Q: The target is a type II toxin-antitoxin system RelE/ParE family toxin.

Target sequence: MIEIYFSQKAARQIKKLNKEAQKQIKKWKEEMQSLESPNQKGKALKGNLKGLWRYRINDYRLICLNDDKKLTILCLEVGHRKEIYKP

Starting binder: ESKALKKRAKNFRDAFKDLEKKLKKDGLGGNRRVRRLARRMRKLFREFRRLFKEGKPSDEQRMIEIVEDIAIILVKLQGILEDYRRKAKQ

This is the structural model for those sequences.
């Protein structure tokens, strides 16, 4: 079973989102936990960015650090797709 | 634990160097967001190196947070490159 964690930063970001967005993230978490591998959904970043994944939940993006050996996903940042690439 | 964190930081530093080369090759070296993110990245690597050298157990949580911030910046830089290349393909 895939274990999904949220960093302190990501948890604070999620708490600031409206209830519908939080519900969509919870649904994504439940869907991911039922998978055999964290690599079955989302977009792995290419090159020397091993373990870094980006997930799309409607208009929201999650930046995650995945560990296939431990079957873990650590969500580092959550943001609206128009804002997540801003500094 | 501290050794695994150092190895991850080294891998991210190598990834950053490769990504910087690609950004410059595509003409994005002068991009304002790229420069700002790169400056943050370099500051984070300097702080990580200092904390690792000092070796204080009380700094371990800060070192973890630095590596997490580095990962976030790498994803942002990769996204900028991907967006540029996707538009250039159209």
């Amino acid at each position: 079973m895939i274990e999904i964690y949220f960093s302190q930063k990501a948890a604070r970001q999620i708490k600031k989102l409206n209830k519908e967005a939080q519900k969509q993230i919870k649904k994504w978490k439940e869907e991911m936990q039922s998978l055999e591998s964290p690599n079955q959904k989302g977009k792995a970043l290419k090159g020397n960015l091993k373990g870094l994944w980006r997930y799309r939940i409607n208009d929201y993006r999650l930046i995650c650090l995945n560990d296939d050996k431990k079957l873990t996903i650590l969500c580092l940042e959550v943001g609206h797709r128009k804002e997540i690439y801003k500094p | 634990e501290s050794k695994a964190l150092k190895k991850r930081a080294k891998n991210f530093r190598d990834a950053f160097k490769d990504l910087e080369k690609k950004l410059k090759k595509d003409g994005l070296g002068g991009n304002r967001r790229v420069r700002r993110l790169a400056r943050r990245m370099r500051k984070l690597f300097r702080e990580f190196r200092r904390l690792f050298k000092e070796g204080k157990p009380s700094d371990e949580q800060r070192m973890i947070e630095i590596v997490e911030d580095i990962a976030i910046i790498l994803v942002k830089l990769q996204g900028i490159l991907e967006d540029y290349r996707r538009k250039a393909k159209q």

A: All structures and binding outcomes here are computed, and none is measured.

Q: Is predicted binding tighter or looser after the binder mutations R8H, R33I and E68D?

A: Looser. In the starting binder, R8 (helix 1) rests on target L65, R33 (helix 2) grazes target Y85 to P87, and E68 (helix 3) lies against target L76. Shorter side chains may not reach, but the variant has no reliable pose to check.

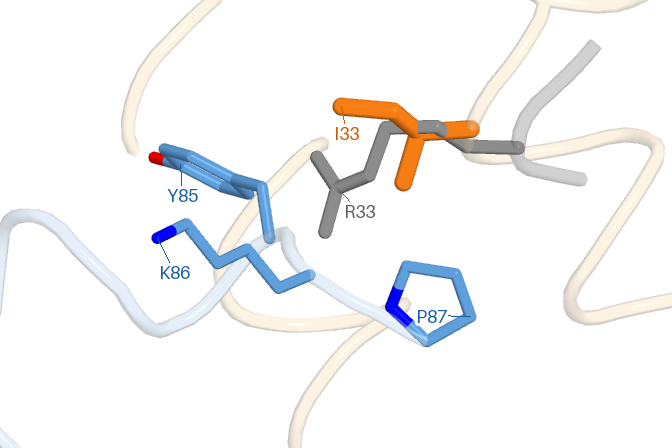
R33I near target Y85, K86 and P87, with the old side chain gray, the new one orange and target residues blue. The close-ups each come from a single predicted structure, whose polar contacts are dashed; the description keeps to bonds found in a majority of the models.

Q: R8M, F12Y and I72Y: keep or toss?

A: Toss; predicted binding worsens. Binder F12 sits on target L52, and I72 against target K9, L76 and E77. A tyrosine might crowd position 72, though the new pose is too uncertain to tell.

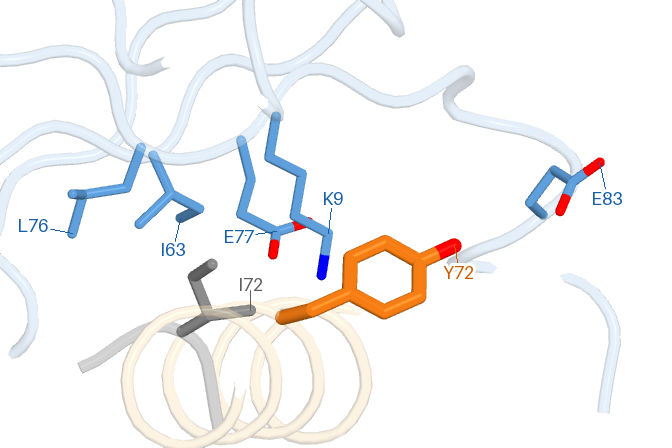
I72Y beside target K9, L76 and E77.

Q: Does R8V, I72V and K76Q retain, exceed or fall short of the running best's predicted binding?

A: It falls short, with no dependable pose. The valines shorten side chains that met target L65 and L76, and glutamine removes the charge behind binder K76's salt bridge to target E77.

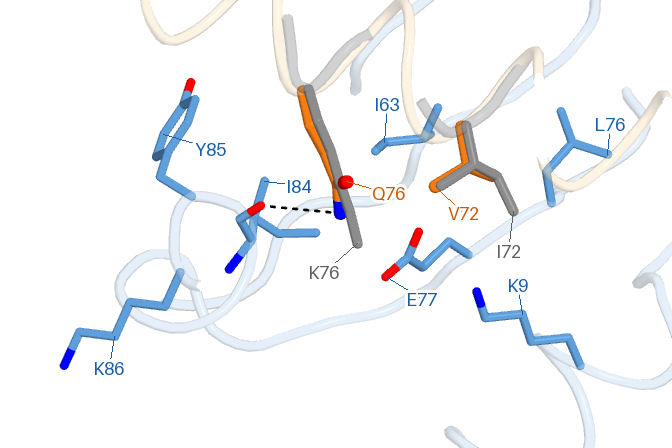
I72V and K76Q near target K9, L76 and E77.

Q: Is the prediction for A15S, D69Y and Q78L better, worse or a tie?

A: Worse. Binder A15 nestles against target N48, D69 brushes target K9, and Q78 leans on target L49. The variant is not placed confidently, so the cause stays open.

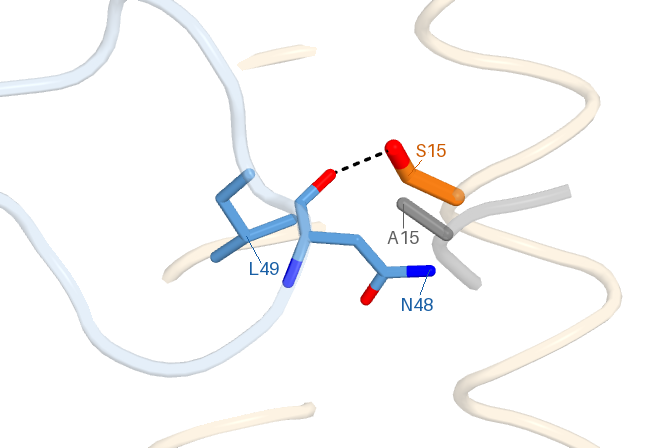
A15S beside target N48 and L49.

Q: Is modelled binding gained or reduced with R8L, R40N and A71R?

A: Reduced, and the pose is unreliable. Binder R8 lay on target L65, while R40 had no lasting contact. A71 skims target L52 and L76, a hydrophobic spot that probably suits a long, charged arginine poorly.

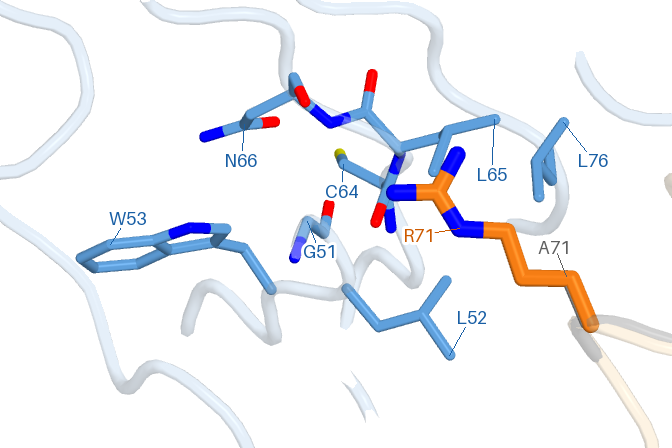
A71R, laid onto the earlier design's pose, near target L52, L65 and L76.

Q: Is predicted binding lower or higher after L37R, K76H and G79T?

A: Much higher, and this becomes the running best. Binder L37 had no regular partner, but arginine reaches the backbone of target K86 with a hydrogen bond. H76 trades the salt bridge to target E77 for a hydrogen bond and packs against target Y85. Where glycine hardly made contact, T79 hydrogen-bonds to target R54 and also meets Y85. Together they plausibly anchor the target's C-terminal tail.

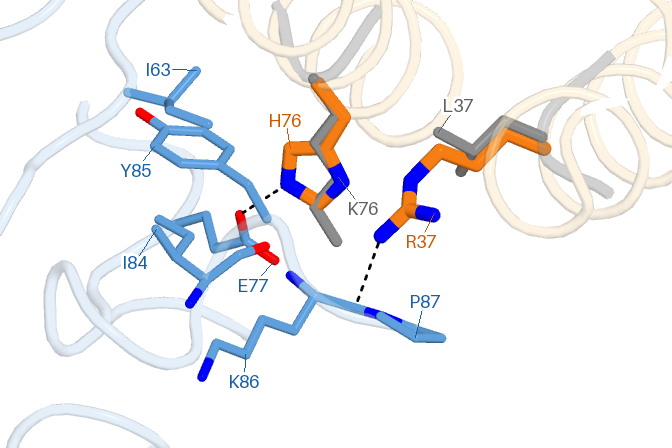
K76H and L37R with target E77, Y85 and K86.

Q: Tighter or looser with D69V, L74M and V75A?

A: Looser, by prediction. Binder V75 lay among target L45, L52 and I63, whereas alanine reaches only I63. M74 keeps target L49 but loses L52, and V69 loses a faint contact with target K9. Binder A71 picks up target L65, but the hydrophobic patch seems less well filled.

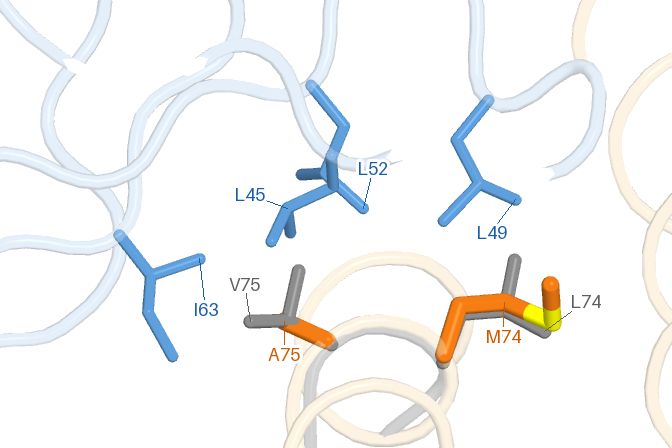
V75A and L74M among target L45, L49, L52 and I63.

Q: Keep or toss F12Y, R32L and K56R?

A: Keep; predicted binding improves greatly, making a new running best. Binder Y12 stays on target L52, and loop residue 56 stays clear of the target. Unlike the arginine before it, L32 settles on target P87, a good nonpolar match. Binder R37 adds packing with target Y85, D69 a salt bridge to target K9, and V75 contact with target R54, while binder L74 leaves target L52. F12Y also appeared in a poorer design, so its own contribution is unclear.

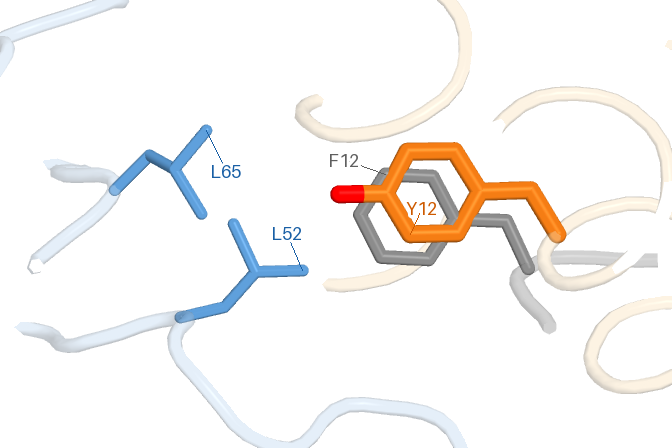
F12Y near target L52 and L65.

Q: How does D18E, D26Y and L74A compare with the running best?

A: It exceeds it in predicted binding and takes its place. Binder A74 still touches target L49, and Y12 and A15 now reach that leucine too, perhaps because alanine leaves them room. E18 gives up aspartate's hydrogen bond to target N48, and position 26 makes no sustained contact before or after.

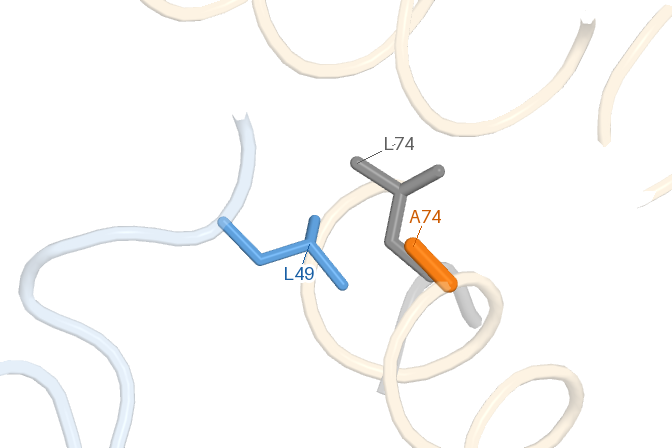
L74A beside target L49.

Q: Better, worse or tie for R37Q, R40H and Q78F?

A: Far worse, as modelled. Binder R37 was hydrogen-bonding to the backbone of target I84, Y85 and K86, but the shorter, neutral glutamine only grazes Y85. Binder L32 and A74 also lose target P87 and L49. H40 removes a like charge near target K9, and F78 adds target R54 to its L45 contact, yet these apparently cannot make up for a looser tail.

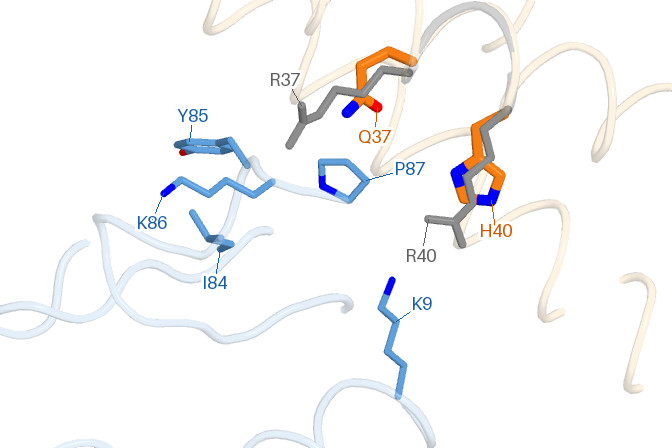
R37Q and R40H with target K9 and I84 to P87.

Q: Do A15T, R33I and I72K gain or reduce predicted binding?

A: They reduce it sharply, leaving no trustworthy pose. Binder A15 fitted against target N48 and L49, and R33 against target P87. Threonine may be too bulky, and lysine at 72 would bring positive charge beside target K9 and L76.

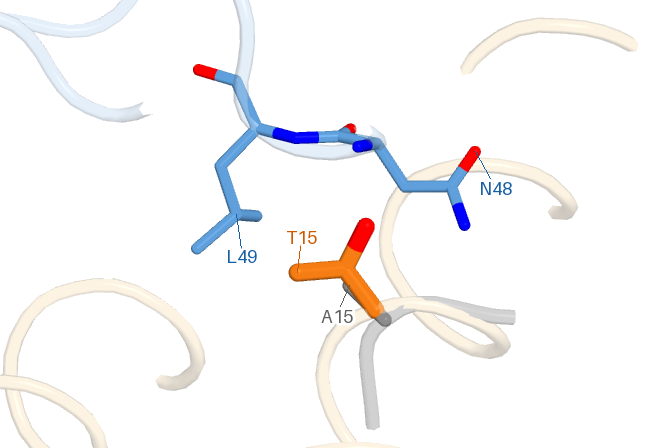
A15T, laid onto the earlier design's pose, beside target N48 and L49.

Q: Lower or higher after N11S, A15D and R33E?

A: Predicted binding is much lower. Binder N11 only brushed target N48. Aspartate puts a charge where A15 met target L49, and glutamate reverses the charge of the residue lying on target P87. Either could hurt, but the pose is too doubtful to say.

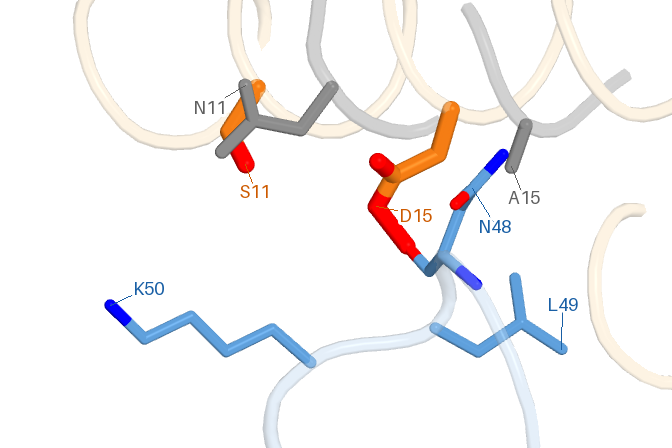
A15D and N11S near target N48, L49 and K50.

Q: Tighter or looser after R33I, R36K and V75A?

A: Looser in the model. Binder A75 again holds only target I63, giving up L45, L52 and R54. I33 shifts from target P87 to Y85, and K36 keeps arginine's P87 contact. Binder L32 and R37 lose some hold on the tail, although R8 and Y12 gain hydrogen bonds to the backbone of target K50. Both V75A designs suggest that alanine underfills this site.

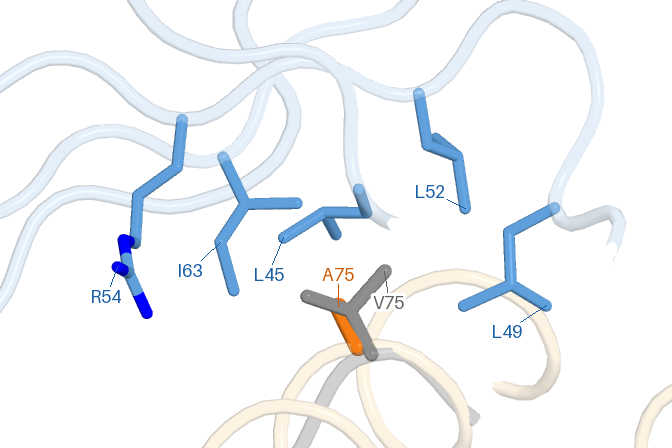
V75A among target L45, L52, R54 and I63.

Q: D14S, E82L and R86Y: keep or toss?

A: Toss; predicted binding worsens greatly. Leucine cannot replace binder E82's salt bridge to target R54, the likeliest cause. Position 14 still just skims target N48, and binder position 86 has no settled contact either way.

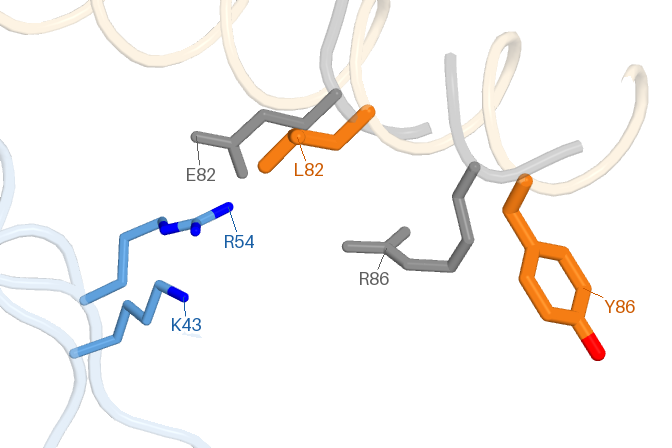
E82L and R86Y with target K43 and R54.

Q: Does E18N, R36V and V75W retain, exceed or fall short of the running best?

A: Its predicted binding falls far short, with no credible pose. Binder E18 hardly met target N48, and R36 lay on target P87. Tryptophan probably overfills the space valine occupied among target L45, L52, R54 and I63.

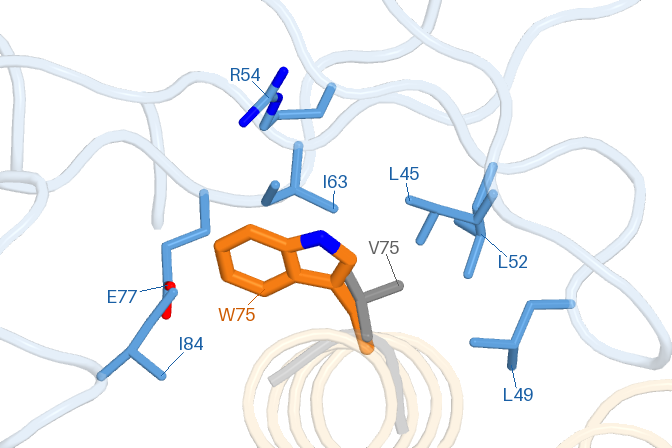
V75W among target L45, L52, R54 and I63.

Q: Better, worse or tie with R36Y, A71I and E82H?

A: Far worse, by prediction. Binder Y36 stays on target P87, and I71 adds target L76 to its L52 contact. However, H82 loses the salt bridge to target R54, binder L32 and R33 leave P87, and A15 leaves target L49. New backbone hydrogen bonds to target K46 and K50 do not appear to compensate. As with E82L, the missing negative charge is a suspect.

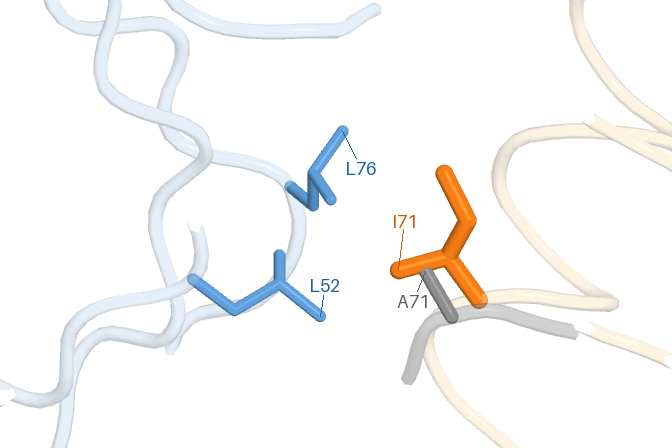
A71I beside target L52 and L76.

Q: Is computed binding gained or reduced with E18Q, Q61I and E68L?

A: Reduced. Binder L68 rests on target L76 as glutamate did, Q18 loses a slight contact with target N48, and position 61 remains uninvolved. Binder N11 replaces A15 against N48, and T79 gains target I84, while L32 and R37 lose some grip on the tail. The contacts offer no clear explanation.

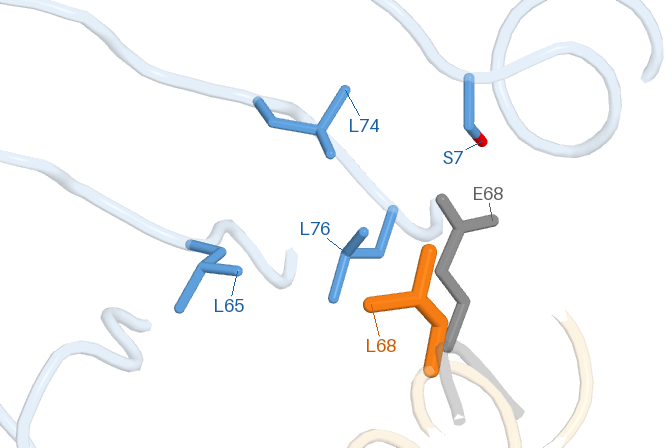
E68L near target L65, L74 and L76.

Q: Is predicted binding lower or higher after R36I, V75Y and R86Q?

A: Much lower. Binder Y75 keeps target L45 and I63 but loses L52 and R54, and Y12 comes off target L49 and L52, as though the larger ring wedges the surfaces apart. I36 and L32 both lose target P87, and binder position 86 still has no partner.

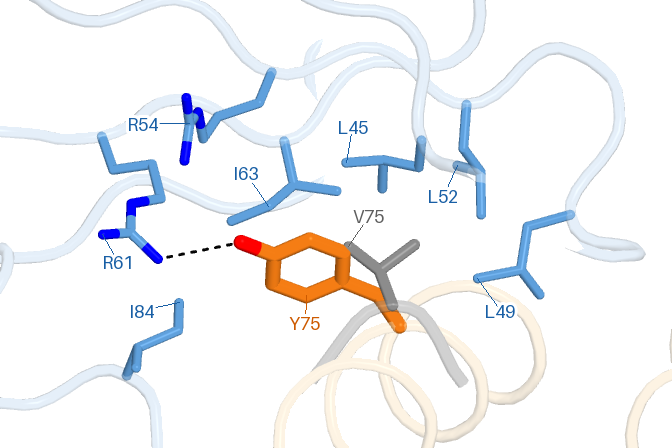
V75Y among target L45, L52, R54 and I63.

Q: Tighter or looser with D14S, R33M and R37Q?

A: The prediction is looser. Binder Q37 loses arginine's hydrogen bonds to the tail backbone, M33 slips from target P87 to graze Y85 and K86, and L32 also leaves P87. S14, like aspartate, only brushes target N48. Both R37Q designs point to the value of arginine's reach.

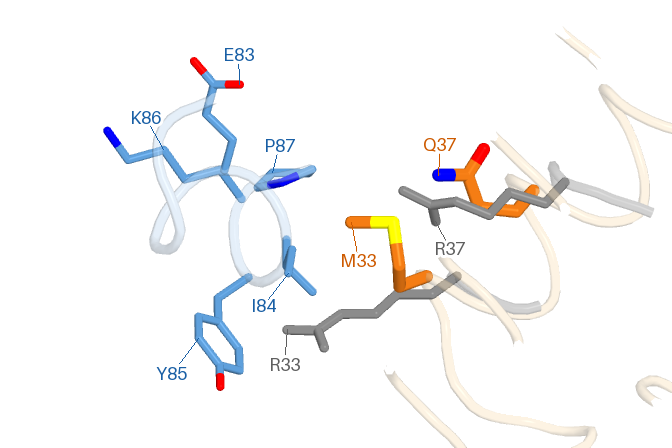
R37Q and R33M near target I84 to P87.

Q: Which design is best overall?

A: The one carrying F12Y, D18E, D26Y, R32L, L37R, K56R, L74A, K76H and G79T. It is predicted to bind far better than the start, with a confidently modelled interface.

Final binder: ESKALKKRAKNYRDAFKELEKKLKKYGLGGNLRVRRRARRMRKLFREFRRLFKEGRPSDEQRMIEIVEDIAIIAVHLQTILEDYRRKAKQ

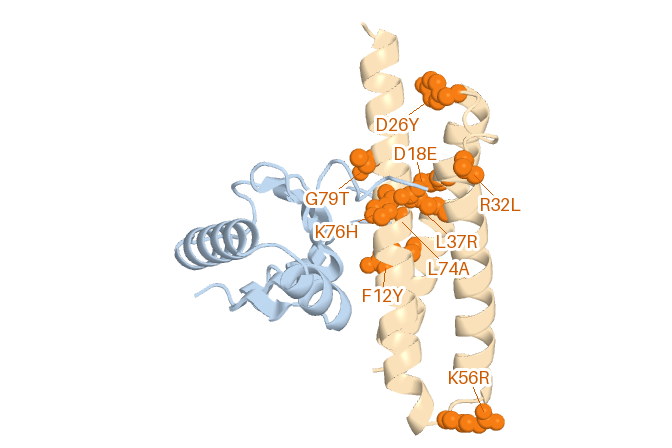
The final complex, with the target pale blue, the binder pale orange and side chains that differ from the start as orange spheres.

Q: What does this target want from a binder?

A: Mutations came in groups, so single-position preferences are inferences. The predictions favor a close fit to the hydrophobic patch of target L45, L49, L52 and I63: a medium nonpolar valine at binder position 75, an aromatic at 12, and small alanines at 15, 71 and 74. Binder I72 covers neighboring target L76.

They also favor holding the target's tail, with binder R37 hydrogen-bonding to its backbone, H76 and T79 against target Y85, and L32, R33 and R36 around target P87. Polar partners complete the interface: binder E82 and T79 for target R54, H76 for target E77, and D69 for target K9.

The changes to avoid, judging by the poorer predictions, are shrinking V75 or making it aromatic, enlarging A15 or A71, replacing I72, shortening R37 and removing the negative charge at 82.